Biochemist: The target is a bacterial 4-oxalocrotonate tautomerase-like domain-containing protein.

Target sequence: MPLMHVTLTPGAFDDAGKQRLVTGLTDAACRAESVPDQPQHRMRALVLLHELPPGGFYSAGASADAAVAGVFIDWQVSAGVLDGARKARFAGELQEVAAAAAGGNGDKLVVTSCVIHEVPEGQWAQNGAIRRLPDIVPLAGFEHLTSVASG

Starting minibinder: GKSDELKAQIDILLAIIKDFLKRVKKAKPENKGQRLHKKSVYRHLKKQQKKLKKAKKSNDLELMEKTVKFSTVLLSIILYFVPFV

The two are predicted to dock like this:
Amino acid sequence: MPLMHVTLTPGAFDDAGKQRLVTGLTDAACRAESVPDQPQHRMRALVLLHELPPGGFYSAGASADAAVAGVFIDWQVSAGVLDGARKARFAGELQEVAAAAAGGNGDKLVVTSCVIHEVPEGQWAQNGAIRRLPDIVPLAGFEHLTSVASG
Amino acid sequence: GKSDELKAQIDILLAIIKDFLKRVKKAKPENKGQRLHKKSVYRHLKKQQKKLKKAKKSNDLELMEKTVKFSTVLLSIILYFVPFV
Repeated sequence: MPLMHVTLTPGAFDDAGKQRLVTGLTDAACRAESVPDQPQHRMRALVLLHELPPGGFYSAGASADAAVAGVFIDWQVSAGVLDGARKARFAGELQEVAAAAAGGNGDKLVVTSCVIHEVPEGQWAQNGAIRRLPDIVPLAGFEHLTSVASG
Repeated sequence: GKSDELKAQIDILLAIIKDFLKRVKKAKPENKGQRLHKKSVYRHLKKQQKKLKKAKKSNDLELMEKTVKFSTVLLSIILYFVPFV
């Protein structure tokens, strides 16, 4: 079940661009986690958008708002869901999604950064319960981990 | 003077851009996202190169200063995000 904090640099995307970005990231994260493309499973994917205010982005000590459209992602996922190939695929798809969301005619260079935070067993609480991978697999529909759920 | 100092800064930035263009051209993308990024970085560097040359030729102090500031930030971002190794 992807939980993504997505930080956007000031003015990086208009409302339509933000919607394209969120949709594309949700699709890419679900593909990387092998979540079935069914409404009930995609409904467990969360994106929190954090738009930096004007003057909130700096590089080398100087304001970077004008030069760059940046997408900075912190992705929480249960340990064991992703392998290196899935992570690499997501990294490439993220860049494609961000470029498409910007619309191709933007004056700003589009850059992305994603840090993957793998949550150890027993360290993720949801609605008053500690959720463990065997409990999550059936709810999230992780097709590549069905053997874990049955154990 | 001030004009000569800005022109010297522009020359330094143009040399850095020339080096970055060589590095980007040699990059070997491993997926579509990297190919798109390589193409975009190359395009932005070429565009900024033209802007710096135009600003230098104009002798417009305000234009030169703005273009130097923008170019410096753009290059710092490109350097921080090393898309190809």

Structural biologist: All structures and effects here are computed, and none is measured.

Biochemist: The first step is H37Q with T72I. Binder His37 hydrogen-bonds to target Gln95, while Thr72 has no stable partner. Is the binder predicted to improve?

Structural biologist: It appears not; little changes, so the starting design remains the parent sequence. Gln37 keeps that bond and adds one to the target's Val110 backbone, and Ile72 grazes Ala60, without evident benefit.

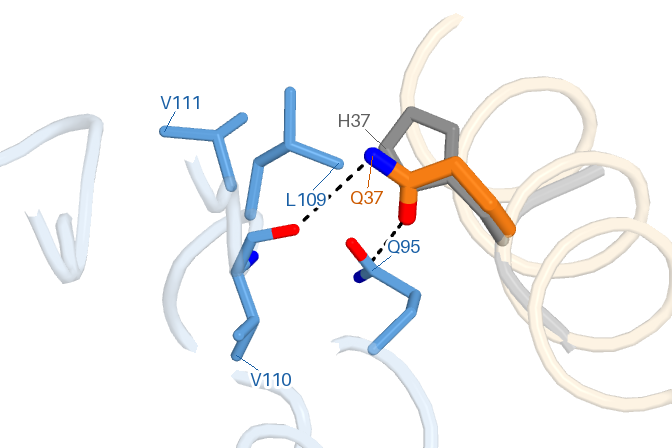
H37Q near target Gln95 and Val110, with the old side chain gray, the new one orange and target residues blue. In every panel, a dashed line is a polar contact in that particular model; the text goes by what most predictions agree on, which may be fewer bonds.

Biochemist: Binder Gly33 skims target Gly92, Gln95 and Glu96, and His37 bonds to Gln95. Are G33H and H37V predicted to be deleterious?

Structural biologist: Yes, and both are dropped. The binder has no reliable placement, so any explanation is tentative: histidine may crowd the target helix, and valine's side chain cannot hydrogen-bond.

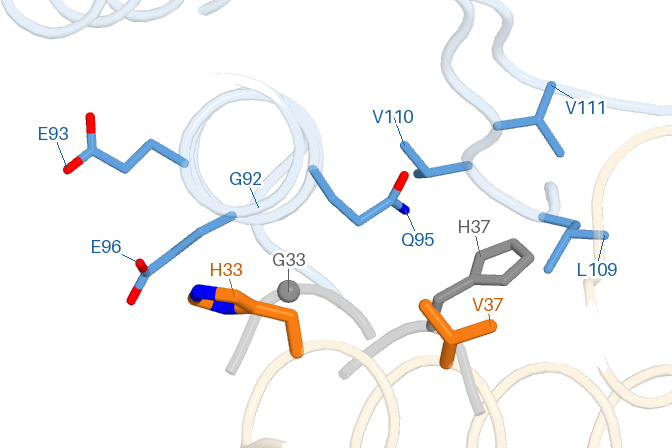
G33H and H37V near target Gly92, Gln95 and Glu96.

Biochemist: Binder Ile77 rests on target Phe57, Ser59 and Val68, His37 meets Gln95, and Lys50 has no partner. With H37Q, K50R and I77V, would predicted binding get stronger?

Structural biologist: Yes, it would, and all three enter the parent sequence. Val77 contacts target Val68 and Val111, Gln37 lies against Gln95, and Arg50 stays free. Valine may fit this hydrophobic patch better, but its effect isn't isolated.

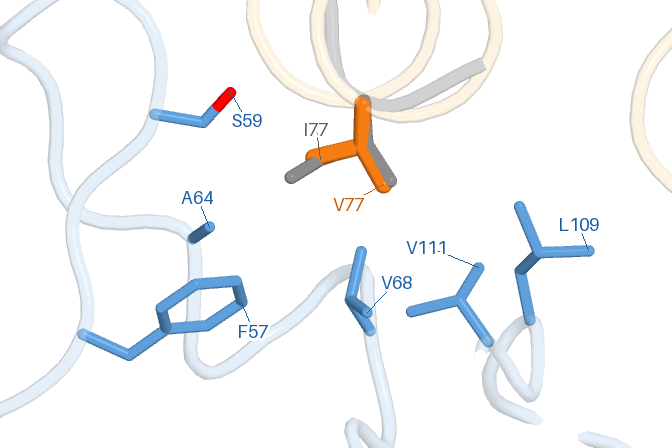
I77V among target Phe57, Ser59, Val68 and Val111.

Biochemist: Next come Q48R, S71A and F81M. Of these binder residues only Phe81 engages the target, at Phe72, Val111, Thr112 and Ser113. Gain, loss or neutral?

Structural biologist: A predicted gain, and all are kept. Met81 retains Phe72 and Val111, while Arg48 and Ala71 make no lasting contact. Flexible methionine may settle better on the target's strands, or alanine may steady the binder's helix.

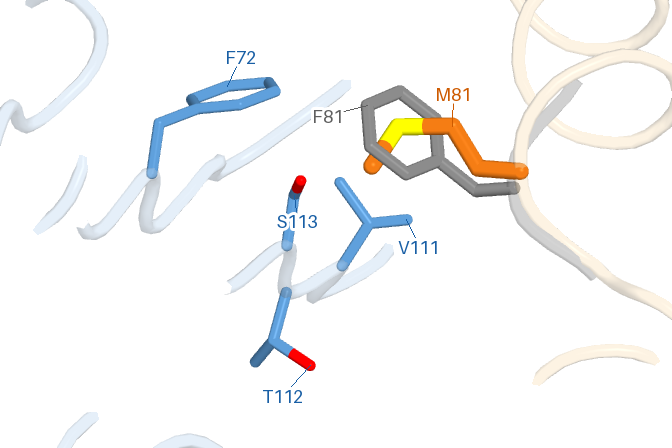
F81M beside target Phe72 and Val111.

Biochemist: Binder Phe70 covers target Ala66 and Ala67, Ser76 hydrogen-bonds to Ser59, and Met81 meets Phe72 and Val111. Do F70Y, S76Q and M81N strengthen the hold?

Structural biologist: No, predicted binding gets much weaker, so the parent sequence stands. Tyr70 keeps only Ala67, Gln76 loses the hydrogen bond, and Asn81 merely brushes Ser59 and Val111. Polar groups probably suit these hydrophobic patches poorly.

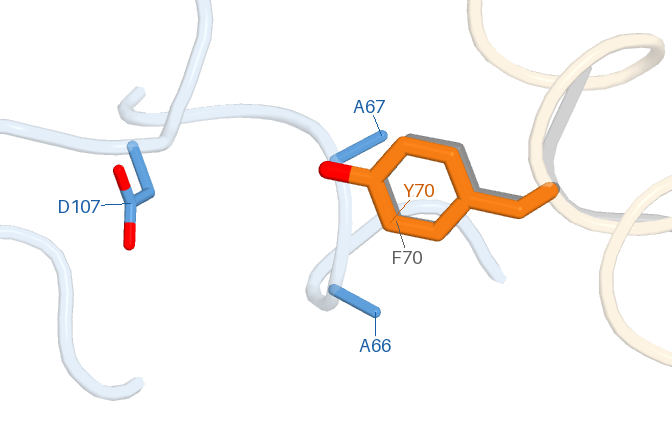
F70Y near target Ala66, Ala67 and Asp107.

Biochemist: Binder Leu74 sits against target Ala67 and Leu109, and Tyr80 has no steady partner. Is L74M with Y80R an improvement or a regression?

Structural biologist: A predicted improvement, and both carry forward. Met74 touches the same two residues and Arg80 stays free, so the contacts don't explain the gain.

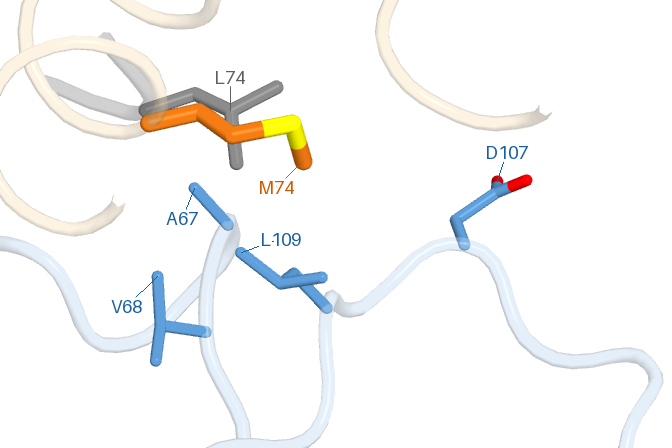
L74M beside target Ala67 and Leu109.

Biochemist: M74L, V77I and M81F restore the binder's original residues. At present Met74 touches target Ala67 and Leu109, Val77 touches Val68 and Val111, and Met81 touches Phe72 and Val111. Is the binder improved?

Structural biologist: It appears not; predicted binding worsens, and the reversions are discarded. Ile77 and Phe81 reach more target residues, but Leu74 loses Ala67, and binder Lys47 loses its salt bridge to Asp107. The bulkier pair may shift how the binder sits.

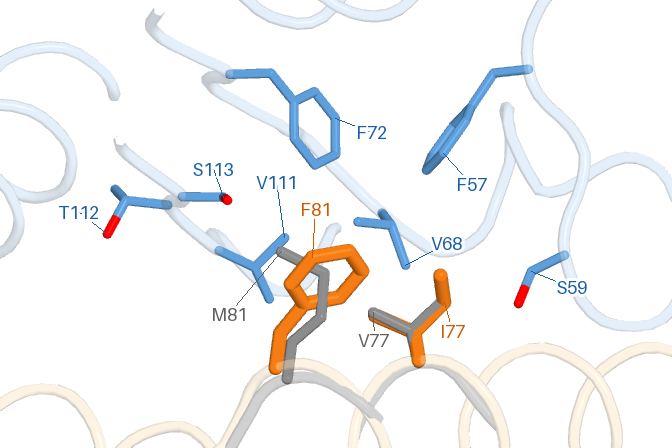
V77I and M81F near target Phe57, Val68, Phe72 and Val111.

Biochemist: Binder His44 lies along target Asp107, Lys108 and Leu109, hydrogen-bonding to the Lys108 backbone, while Arg80 is unengaged. Are H44V and R80K deleterious?

Structural biologist: Yes, severely so in the prediction, and neither is kept. Val44 loses those contacts, binder Gln37 loses its hydrogen bonds, and Lys80 just grazes target Ser59 and Ala60. Valine probably lacks the reach and polarity this loop needs.

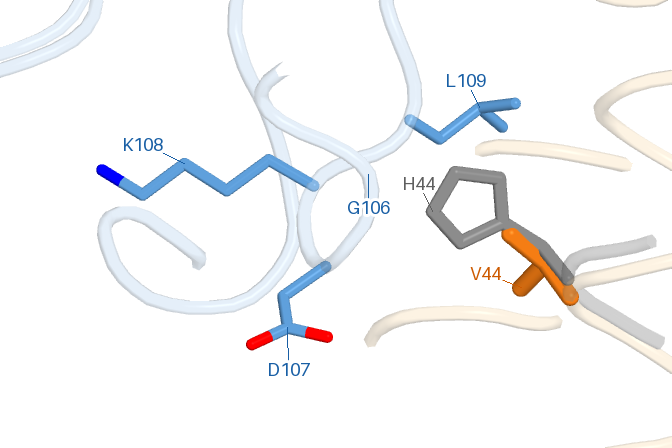
H44V beside target Asp107, Lys108 and Leu109.

Biochemist: Binder Val73 contacts target Ala62 and Ala64, while Val77 and Met81 flank Val111. Would V73S, V77L and M81S make binding stronger?

Structural biologist: No, it is predicted to weaken sharply, so they are dropped. No dependable bound arrangement emerges. My guess is that the serines remove too much hydrophobic surface.

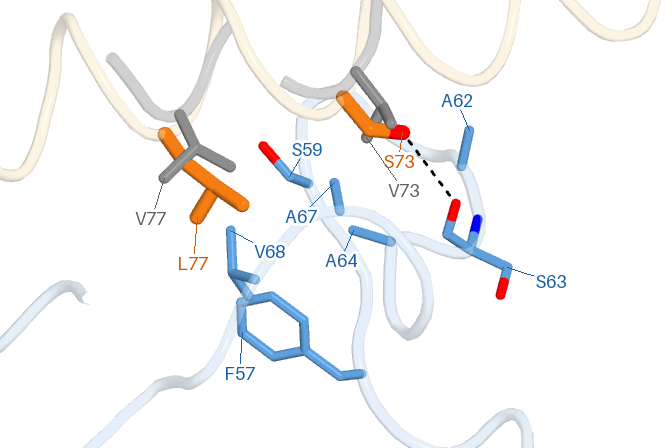
V73S and V77L near target Ala62, Ala64 and Val68.

Biochemist: Binder Phe70 and Met74 share target Ala67, and reach Ala66 and Leu109 respectively. How would you label F70V with M74Y?

Structural biologist: A large predicted loss, leaving the parent sequence unchanged. The binder's position becomes uncertain. Valine may leave a gap, while rigid tyrosine may not fit where methionine does.

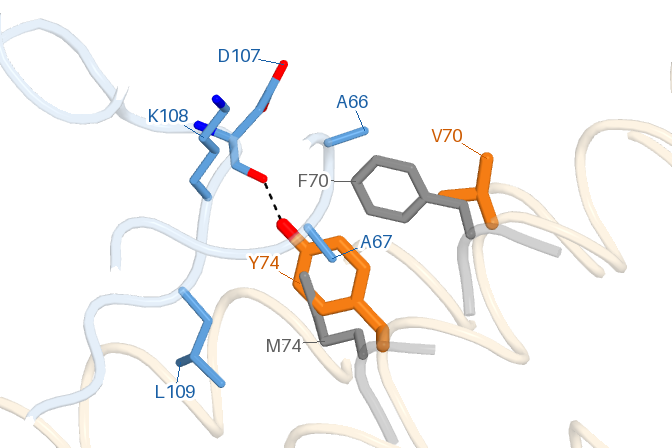
F70V and M74Y near target Ala66, Ala67 and Leu109.

Biochemist: Binder Lys47 pairs with target Asp107, Val77 contacts Val68 and Val111, and Met81 contacts Phe72 and Val111. Do K47Y, V77G and M81F strengthen the hold?

Structural biologist: No, predicted binding is far weaker, and none survives. The modelled complex is unreliable, but tyrosine cannot form a salt bridge, and glycine removes packing and tends to loosen helices.

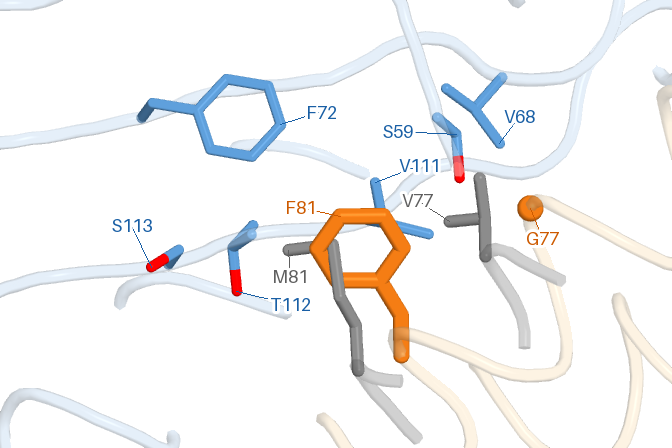
V77G and M81F near target Val68, Phe72 and Val111.

Biochemist: Binder Gly33 lies close to target Gly92, Gln95 and Glu96, and Arg80 has no partner. Is G33Y with R80L an improvement or a regression?

Structural biologist: A large predicted regression, with no trustworthy placement, so both go. As with histidine, there may be no room for a ring at binder position 33, though neither is tested alone.

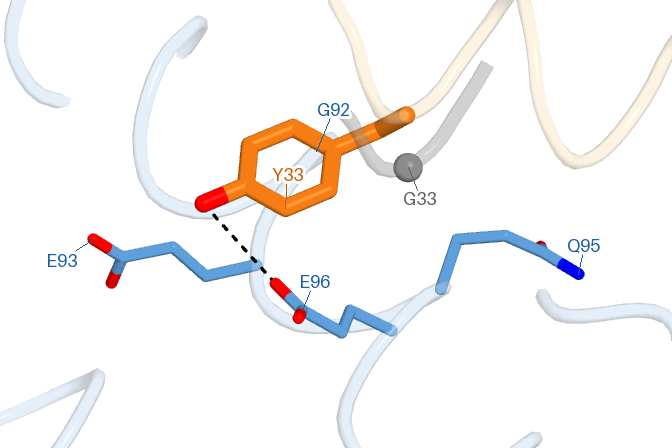
G33Y near target Gly92, Gln95 and Glu96.

Biochemist: Binder His44 and Lys47 hold the target loop around Asp107, and Val73 touches Ala62 and Ala64. Is the binder improved by H44T, K47N and V73N?

Structural biologist: It appears not; predicted binding worsens greatly, and they are set aside. Asn47 hydrogen-bonds to target Asp107 and Asn73 to the Ser63 backbone, but Thr44 hardly reaches the loop, and binder Gln37 loses its bonds. The new bonds apparently cannot replace the histidine and salt bridge.

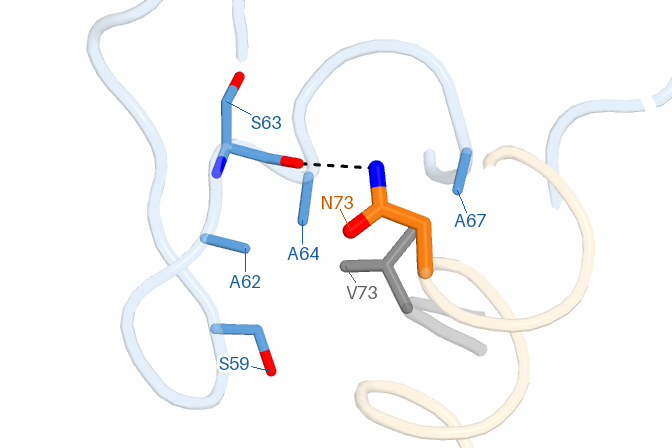
V73N near target Ala62, Ser63 and Ala64.

Biochemist: Binder Val73 still touches target Ala62 and Ala64, while Leu79 has no stable contact. Are V73A and L79K deleterious?

Structural biologist: No, they are predicted to be advantageous, and both join the parent sequence. Ala73 keeps only Ala64, and Lys79 stays free. The contacts don't explain this, though alanine favors helices and lysine may suit an exposed site.

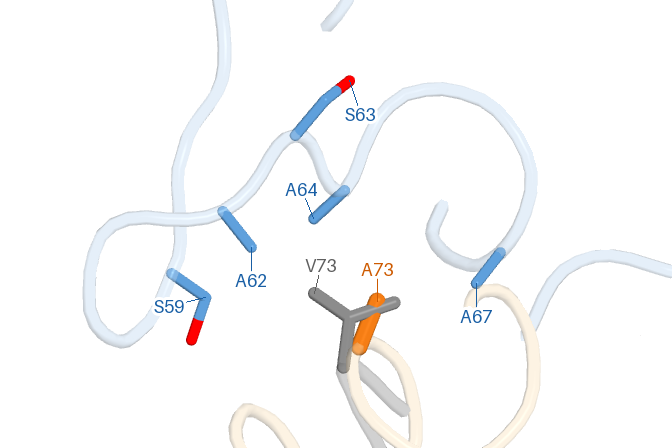
V73A beside target Ala62 and Ala64.

Biochemist: Binder Lys32 rests on target Glu96, Lys47 pairs with Asp107, and Met81 meets Phe72 and Val111. With K32L, K47Q and M81A, would binding get stronger?

Structural biologist: No, it would weaken greatly by prediction, so they are rejected. Leu32 still meets Glu96, but Gln47 only skims Asp107, and Ala81 loses Phe72. Lost charge pairing and hydrophobic reach could both matter.

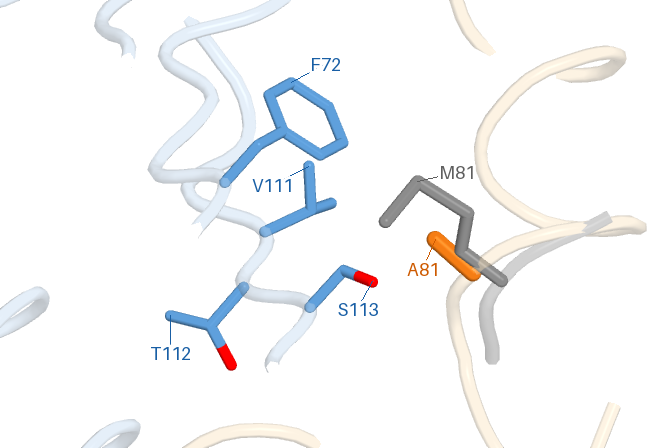
M81A near target Phe72 and Val111.

Biochemist: Binder Lys47 pairs with target Asp107, Phe70 covers Ala66, Ala67 and Asp107, and Met74 touches Ala67 and Leu109. Are K47N, F70M and M74L a gain, a loss or neutral?

Structural biologist: A large predicted loss, and the parent sequence stays. Asn47 lets go of the target, Met70 keeps only Ala66, and Leu74 only Leu109. Uncovering Ala67 and losing the salt bridge probably both contribute.

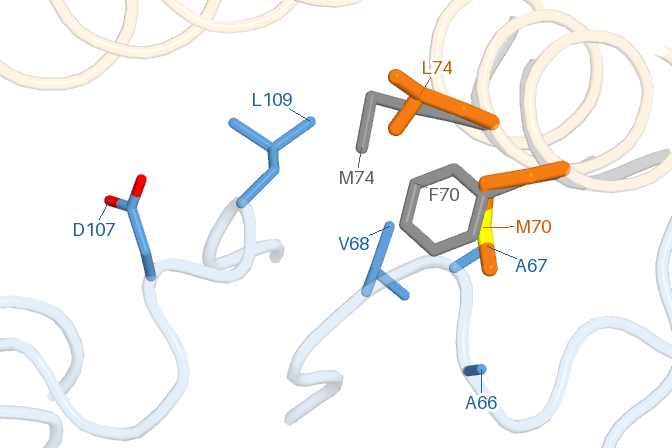
F70M and M74L near target Ala66, Ala67 and Leu109.

Biochemist: Which design is best overall?

Structural biologist: The one carrying H37Q, Q48R, K50R, S71A, V73A, L74M, I77V, L79K, Y80R and F81M. It is predicted to bind far better than the start, with a confidently modelled interface.

Final sequence: GKSDELKAQIDILLAIIKDFLKRVKKAKPENKGQRLQKKSVYRHLKKRQRKLKKAKKSNDLELMEKTVKFATAMLSVIKRMVPFV

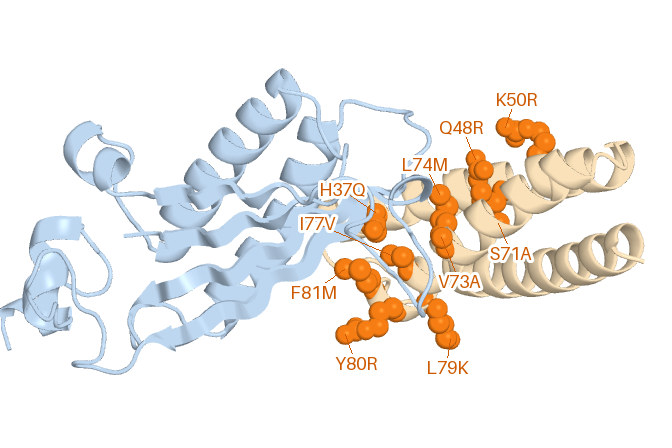
The final complex, with the target pale blue, the binder pale orange and mutated side chains as orange spheres.

Biochemist: What does this target want from a binder?

Structural biologist: The predictions favor a hydrophobic face on the binder's third helix: aromatic Phe70 over target Ala66 and Ala67, small Ala73 at Ala64, compact Val77 at Val68 and Val111, Ile78 at Leu109, and flexible Met74 and Met81 reaching Leu109 and Phe72 respectively. Alongside, binder Ser76 hydrogen-bonds to target Ser59.

On the second helix they favor polar partners: Gln37 for target Gln95 and the Val110 backbone, His44 for the Lys108 backbone, and positive Lys47 for Asp107, with binder Lys32 and Leu36 against Glu96.

They disfavor rings at binder position 33, short side chains at 44, an uncharged 47, replacing Phe70, and small or polar residues at 81. Because the mutations come in groups, each preference is an inference.